# Editing a nanobody against a Pedobacter lipocalin-like protein

The target is a lipocalin-like domain-containing protein from Pedobacter. The binding site spans strands rich in aromatic and aliphatic side chains, neighboring loops and a short helical stretch.

Target sequence: MKSALKILFVLLVVLTSSCKKEFKETQEKMALLTKRSGWITLKVEKKSSTGTWLDITGTPLPHEKDNALIFDPWYKWAIDAGLLKLPGDAQIIAYGSWSFVDKGIQIEEGNLMEINELTETSLIVIVNSTTESFRYTYGHP

Starting nanobody: DVQLQESGGGLVQAGGSLRLSCAASGSLSRFASVGWWRQAPGKEREFVARIVSTGRTDLADSVKGRFTISIDSAENTLALQMNRLKPEDTAVYYCFAKKLPPYWGQGTQVTVSS

A model of the two together, with the target as the first chain:
């Protein structure tokens, strides 16, 4: 018979190893997501009735080309109007709070942004409503 | 969770008028901007009109003088009044709210017959 002490020790080692891995993965995601340069929109897609992604990006307005989505490590997000903004427009054009959840980024008073990809150069998220799905591709400026 | 719902689309003869509405489940004052885009068959989605948080409005050159954008605070709706409609205004019109994530409505069809 295995001793209860050996079983308890193995369980403790497994539990602590899982916590270290989850913490490290969260720290890596935080570092990638909160890069100070922020994220510019490269592509917007809508899921068709047949399940394919249709590009609906369009041409941005000239003064919005350098709008950047910024996440900070204190769980705040902002959309910065960049350097091309029109005189009289606000520099921070939207802001709020966010958190990590299992599938991605939860926006306070907003939809879940499911992370499809998060790398040094790319953030791809999927946003689902009751009737439609959108995919947003971001890069760095 | 924010949702946008357009209404008011339909078929109209050239020279006629339509009024589109967009109802939001959240306060429109919480968006950096709200507006309308449209997409005709075989074309890219194009900007039509918006209101920014300071109240300034922008309109595409192709619709200036014919379209008016407004917010009804009491009803929490965005409106697009479209006058002197032309066949080239035929498109699906989408309500758009600039927040995170950006929100699009499902679209409403506007068809202008000659």
């Amino acid at each position: 018979m295995k001793s209860a002490l050996k079983i308890l020790f193995v369980l403790l080692v497994v539990l602590t190893s899982s916590c270290k891995k989850e913490f490290k993965e969260t720290q890596e995601k935080m570092a990638l997501l909160t890069k100070r340069s922020g994220w510019i929109t490269l592509k917007v897609e809508k899921k068709s009735s047949t399940g394919t992604w249709l590009d609906i990006t369009g041409t941005p307005l000239p003064h919005e080309k350098d709008n950047a989505l910024i996440f900070d490590p204190w769980y705040k997000w902002a959309i910065d109007a960049g350097l091309l903004k029109l005189p009289g427009d606000a520099q921070i054009i939207a802001y709020g709070s966010w958190s990590f959840v299992d599938k991605g980024i939860q926006i306070e008073e907003g939809n879940l942004m499911e992370i499809n990809e998060l790398t040094e150069t790319s953030l791809i998220v999927i946003v689902n409503s009751t009737t439609e799905s959108f995919r947003y591709t971001y890069g760095h400026p | 969770d924010v949702q946008l719902q357009e209404s008011g689309g339909g078929l109209v003869q050239a020279g006629g008028s339509l009024r589109l509405s967009c109802a939001a489940s959240g306060s429109l004052s919480r968006f950096a901007s709200v507006g309308w885009w449209r997409q005709a068959p075989g074309k890219e989605r194009e900007f039509v009109a918006r209101i920014v948080s300071t109240g300034r409005t922008d309109l595409a050159d192709s619709v200036k003088g014919r379209f008016t954008i407004s917010i009804d605070s009491a009803e929490n709706t965005l409106a697009l009044q479209m006058n002197r409609l032309k066949p080239e205004d035929t498109a699906v019109y989408y309500c758009f709210a600039k927040k995170l994530p950006p929100y699009w409505g499902q679209g409403t069809q506007v068809t202008v017959s000659s």

Every structure and change in binding here is computed by a model, not measured. Residues are numbered sequentially along each chain, without an antibody numbering scheme. Each trial modifies the current lead, the best design so far, and is compared with it.

## Trial 1: D58S

The binder's D58, in CDR2, only grazes target H63, so what does a small, neutral serine do there? Predicted affinity is lower. The model cannot place this variant confidently, leaving no contacts to explain why.

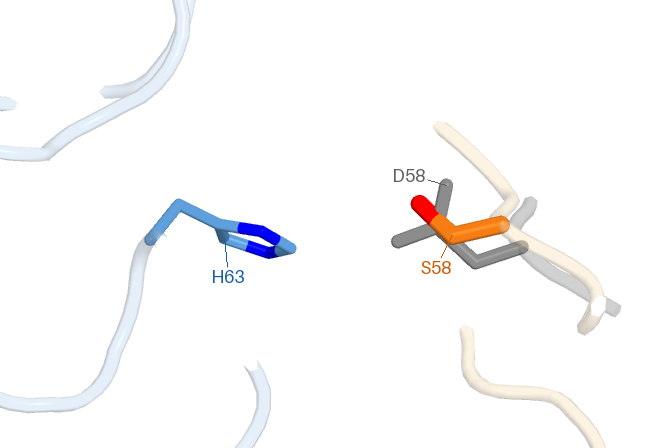
D58S near target H63, with the old side chain gray, the new one orange and target residues blue. In every panel, a dashed line is a polar contact in that particular model; only those that persist from model to model count as bonds in the text.

## Trial 2: L100I and P101I

In CDR3, L100 nestles among target L69, F71, W77, I107 and M113, while P101 rests on target N111 and V127. What if both become isoleucine? The pair lowers predicted affinity. The binding geometry is uncertain, and this trial alone cannot separate the substitutions.

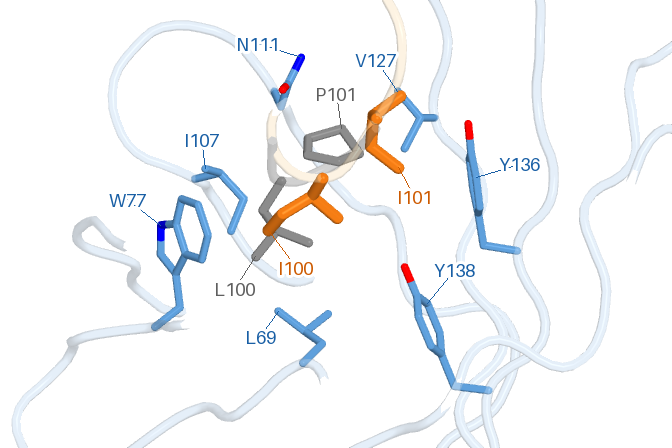
L100I and P101I with target L69, W77, I107, N111 and V127.

## Trial 3: T54Y and P102F

CDR2's T54 brushes target G88, and CDR3's P102 lies against target Y136, with a backbone hydrogen bond to it. How do two aromatic replacements fare? Predicted affinity falls. No reliable structure emerges, so crowding by the rings is only a guess.

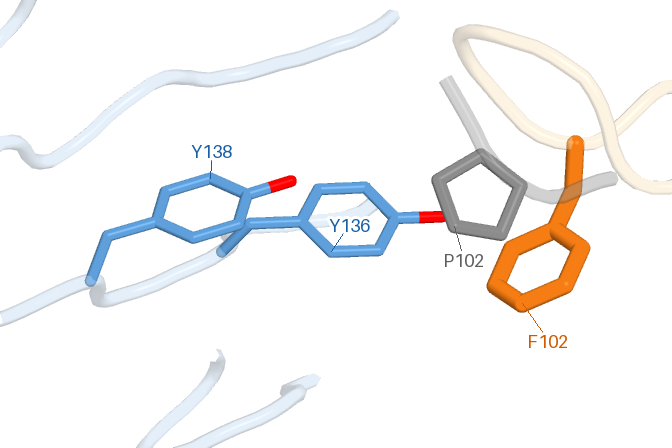
P102F with target Y136 and Y138.

## Trial 4: R56Y and K99R

CDR2's R56 forms a salt bridge with target D89, and CDR3's K99 skims target W77, I79 and E109. What comes of tyrosine and arginine in their places? Predicted affinity is lower. Tyrosine cannot keep the salt bridge, which may matter, but the modelled complex is too uncertain to tell.

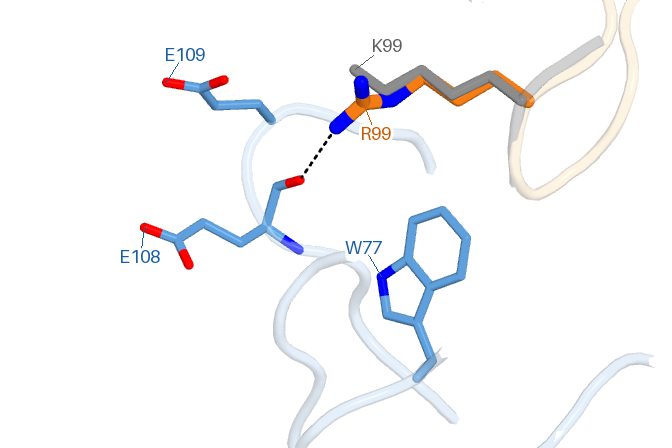
K99R with target W77, E108 and E109.

## Trial 5: R30D and Y103S

CDR1's R30 pairs with the opposite charge of target E109, and CDR3's Y103 lightly meets target G110 and N111. What happens when the charge is reversed and the ring removed? Predicted affinity drops. Aspartate might repel E109, though there is no dependable structure to check.

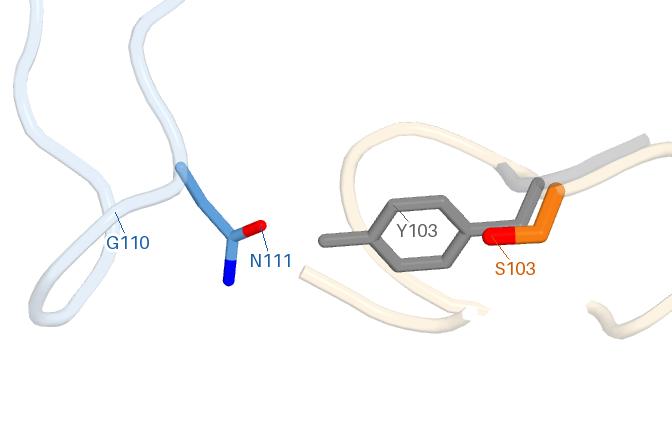
Y103S with target G110 and N111.

## Trial 6: L100M

How does flexible methionine compare with the binder's L100 amid target L69, F71, W77, I107 and M113? It gives lower predicted affinity. The model settles on no clear arrangement, but leucine's shape may matter beyond its hydrophobicity.

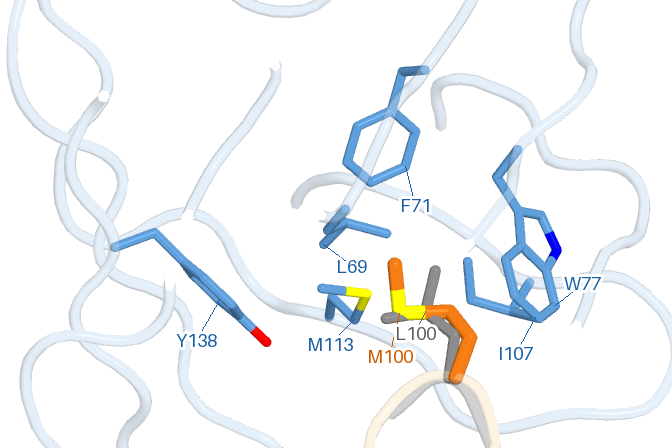
L100M with target L69, F71, W77, I107 and M113.

## Trial 7: P101I

The binder's P101 touches target N111 and V127, so what does isoleucine do there on its own? Predicted affinity is far higher, and this becomes the current lead.

I101 keeps both partners and adds target I107 and M113, probably covering hydrophobic surface that compact proline leaves open. Contacts shift elsewhere too: binder K99 settles against target W77, while binder K98 loses its salt bridge to target E64. In hindsight, L100I looks like the liability in trial 2.

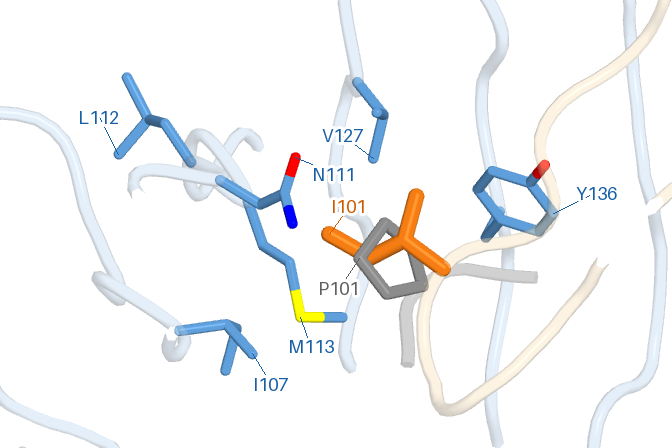
P101I with target I107, N111, M113 and V127.

## Trial 8: A32F

CDR1's A32 sits against target I93. What if it grows into phenylalanine? Predicted affinity goes down. The ring also reaches target A94, but binder P102 gives up its packing on target Y136 as I101 takes it on. The bulk may nudge the binder into a poorer fit.

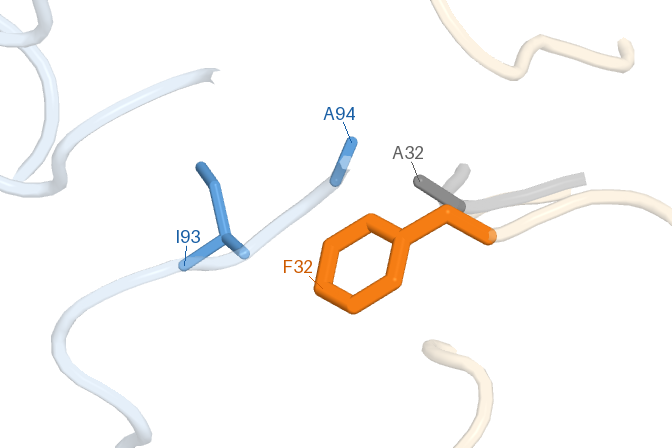
A32F with target I93 and A94.

## Trial 9: R50H

CDR2's R50 makes a hydrogen bond to target H63 and a salt bridge with target E64. How does the shorter histidine do? Predicted affinity is higher, and R50H is carried forward.

H50 only brushes target L61 and E64, but binder D58 now hydrogen-bonds to H63, despite lying near the like charge of E64. Removing the long arginine may let CDR2 sit more comfortably against the helix.

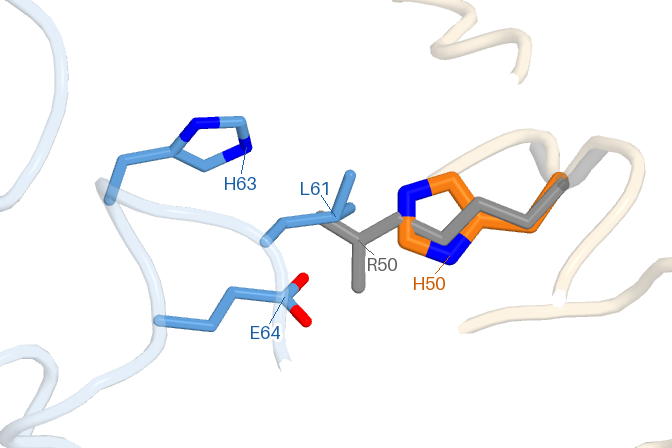
R50H with target L61, H63 and E64.

## Trial 10: R30N and A32G

Binder R30 has its salt bridge to target E109, and binder A32 leans on target I93. What follows from shortening both? The result is lower predicted affinity. N30 finds no stable partner and G32 hardly reaches I93, so either loss could be responsible.

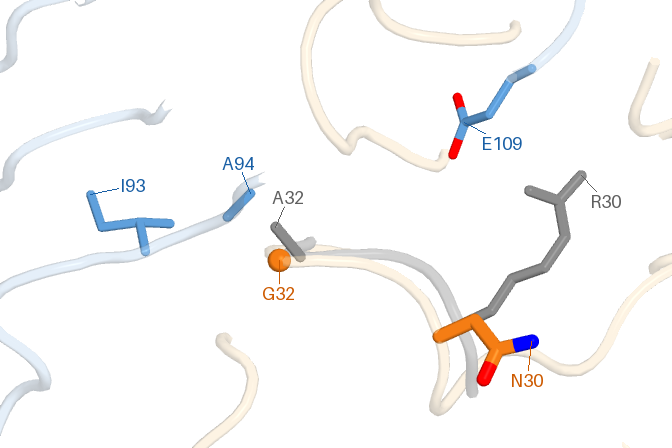
R30N and A32G with target I93, A94 and E109.

## Trial 11: I101L

Binder I101 now lies on target V127 and Y136. Does its isomer leucine behave differently? Predicted affinity is about the same, so isoleucine stays. L101 trades V127 for target M113, and binder R30 and Y103 lose polar links to target E109 and N111. The patch seems to accept either shape.

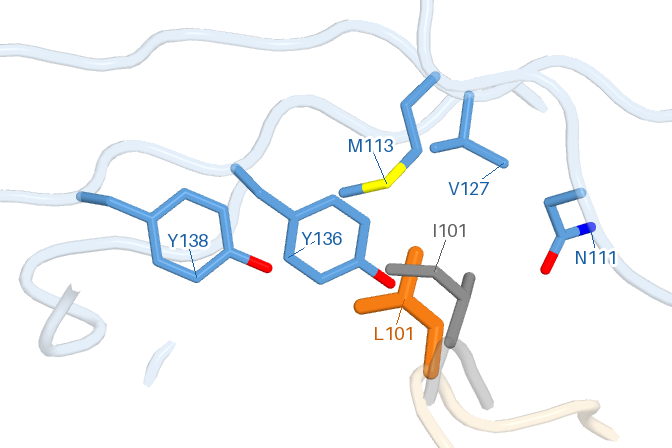
I101L with target M113, V127 and Y136.

## Trial 12: I101H and P102A

Binder I101 contacts target V127 and Y136, and its neighbor P102 also presses on Y136. What do histidine and alanine bring? Together they raise predicted affinity, and both join the current lead.

H101 keeps those partners, adds target M113 and hydrogen-bonds to target Y138, while A102 just grazes Y136. The gain could reflect the new contacts, a backbone freed from proline's constraint, or both.

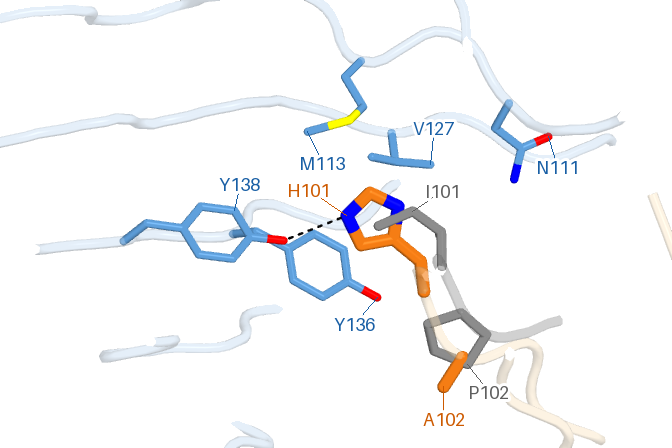
I101H and P102A with target M113, V127, Y136 and Y138.

## Trial 13: H101Y and Y103F

Binder H101 lies on target M113, V127 and Y136 and bonds to Y138, while binder Y103 hydrogen-bonds to target N111. What if they become tyrosine and phenylalanine? Predicted affinity hardly moves, and neither is kept.

Both hydrogen bonds disappear, but Y101 still covers V127 and Y136, and binder L100 picks up M113. Packing may be making up the difference.

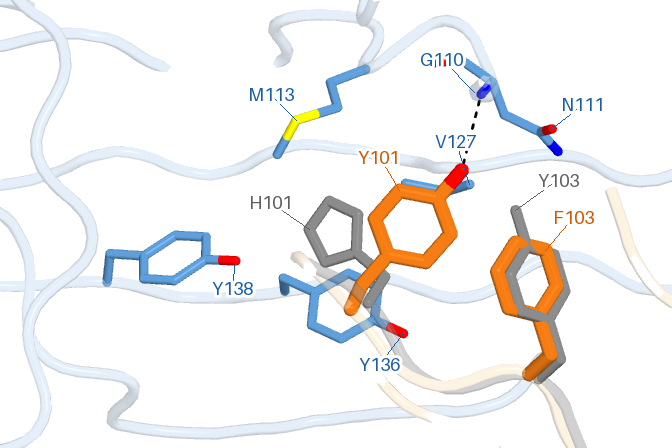
H101Y and Y103F with target N111, V127, Y136 and Y138.

## Trial 14: L100T and H101W

Binder L100 fits against target L69, W77 and I107, next to H101 on its patch around target V127. How do a small polar threonine and a large tryptophan fare? Predicted affinity is far lower.

T100 retains only W77. W101 spreads over target I107, N111, M113, V127 and Y136 but lacks the bond to Y138. Lost leucine packing is a plausible cause, although tryptophan's bulk may contribute.

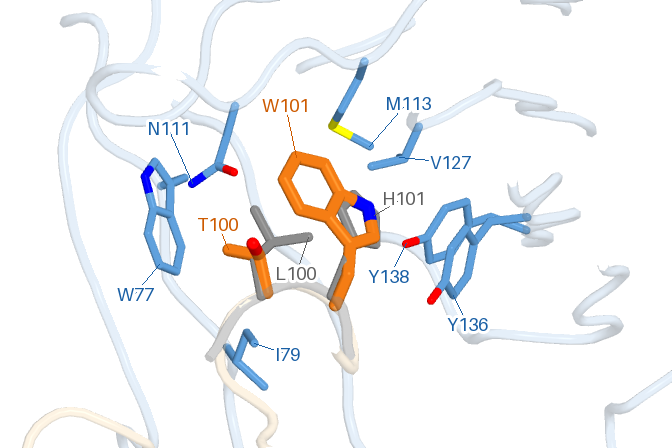
L100T and H101W with target W77, N111, M113, V127 and Y136.

## Trial 15: H101L

Binder H101 combines packing with a hydrogen bond to target Y138, so what happens with nonpolar leucine? Predicted affinity is essentially unchanged, and histidine remains.

L101 touches target I107, N111, V127 and Y136, while binder K99 gains a salt bridge to target E108. The Y138 bond appears replaceable, hinting that P102A contributes to the gain in trial 12.

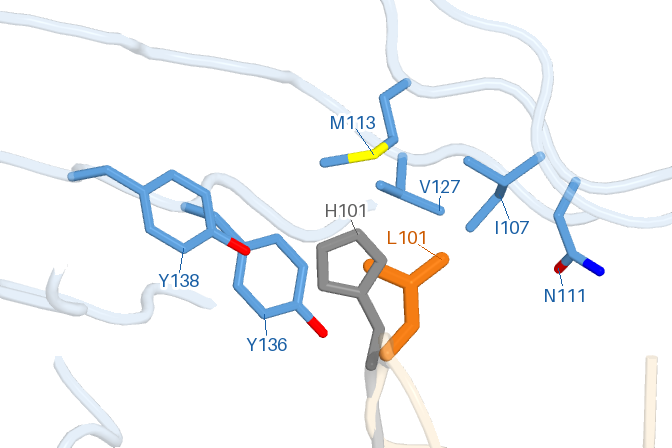
H101L with target I107, N111, V127, Y136 and Y138.

## Trial 16: K99R

Binder K99 lies along target W77. What does arginine change? Predicted affinity stays about level, and lysine is retained. R99 holds W77 and adds hydrogen bonds to the backbone of target Y95, E108 and E109, which may only repay the cost of displacing water.

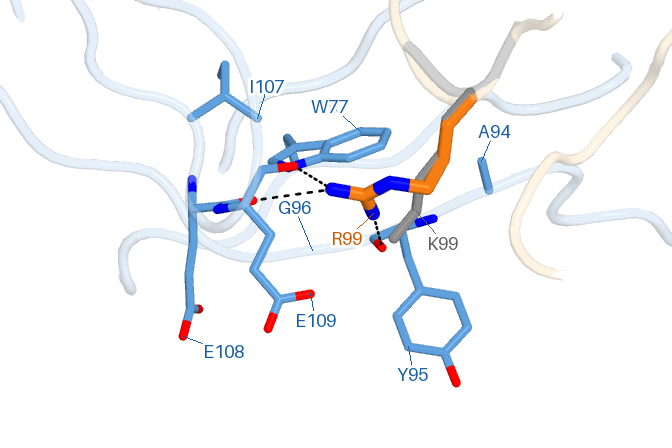
K99R with target W77, Y95, E108 and E109.

## Trial 17: A102Y

Binder A102 scarcely reaches target Y136, so how does a tyrosine ring do there? Predicted affinity is lower. Y102 makes the same glancing contact, so the contacts do not explain the drop.

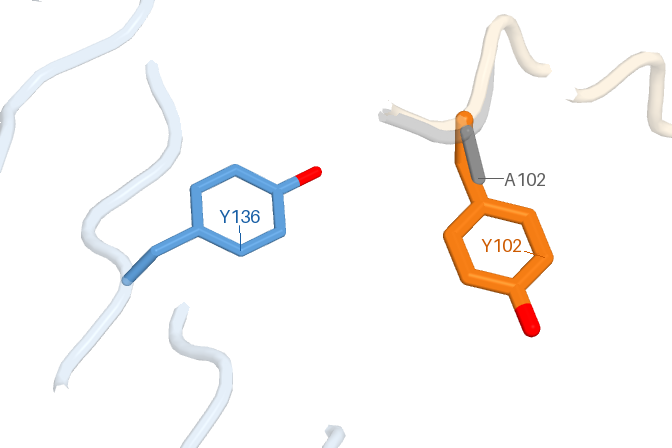
A102Y with target Y136.

## The resulting design

The best design comes from trial 12 and carries R50H, P101H and P102A relative to the start. Its predicted affinity is far higher than the starting nanobody's, and its interface is modelled with confidence.

Final sequence: DVQLQESGGGLVQAGGSLRLSCAASGSLSRFASVGWWRQAPGKEREFVAHIVSTGRTDLADSVKGRFTISIDSAENTLALQMNRLKPEDTAVYYCFAKKLHAYWGQGTQVTVSS

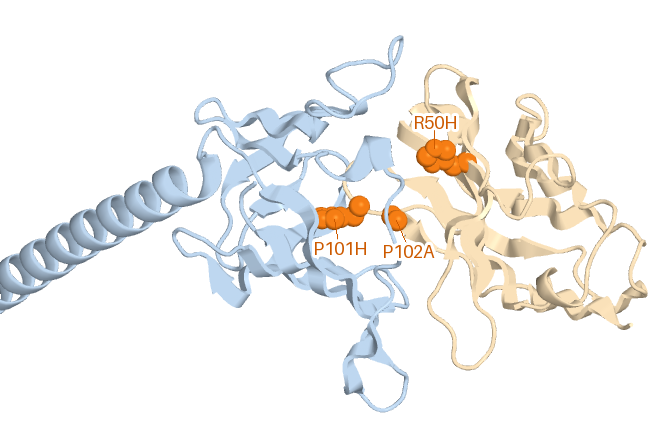
The final complex, with the target pale blue, the binder pale orange and side chains that differ from the start as orange spheres.

## What this target wants from a binder

The predictions favor a CDR3 that covers the target's hydrophobic strands. Binder position 100 does best as leucine, against target L69, W77 and I107. Position 101 favors more reach than proline offers around target V127 and Y136, with isoleucine, leucine, histidine and tyrosine all accommodated. Alanine suits position 102, and either lysine or arginine serves at 99. Extra hydrogen bonds alone do not reliably raise predicted affinity.

Elsewhere on the binder, the predictions favor histidine over arginine at 50, aspartate over serine at 58 and alanine at 32. Framework residues W37, R45, F47 and W104 add packing in the model but are untested.

The changes to avoid are replacing L100 and putting aromatic bulk at 32 or 102. Removing the arginines at 30 or 56 also looks risky, though that evidence comes only from paired substitutions.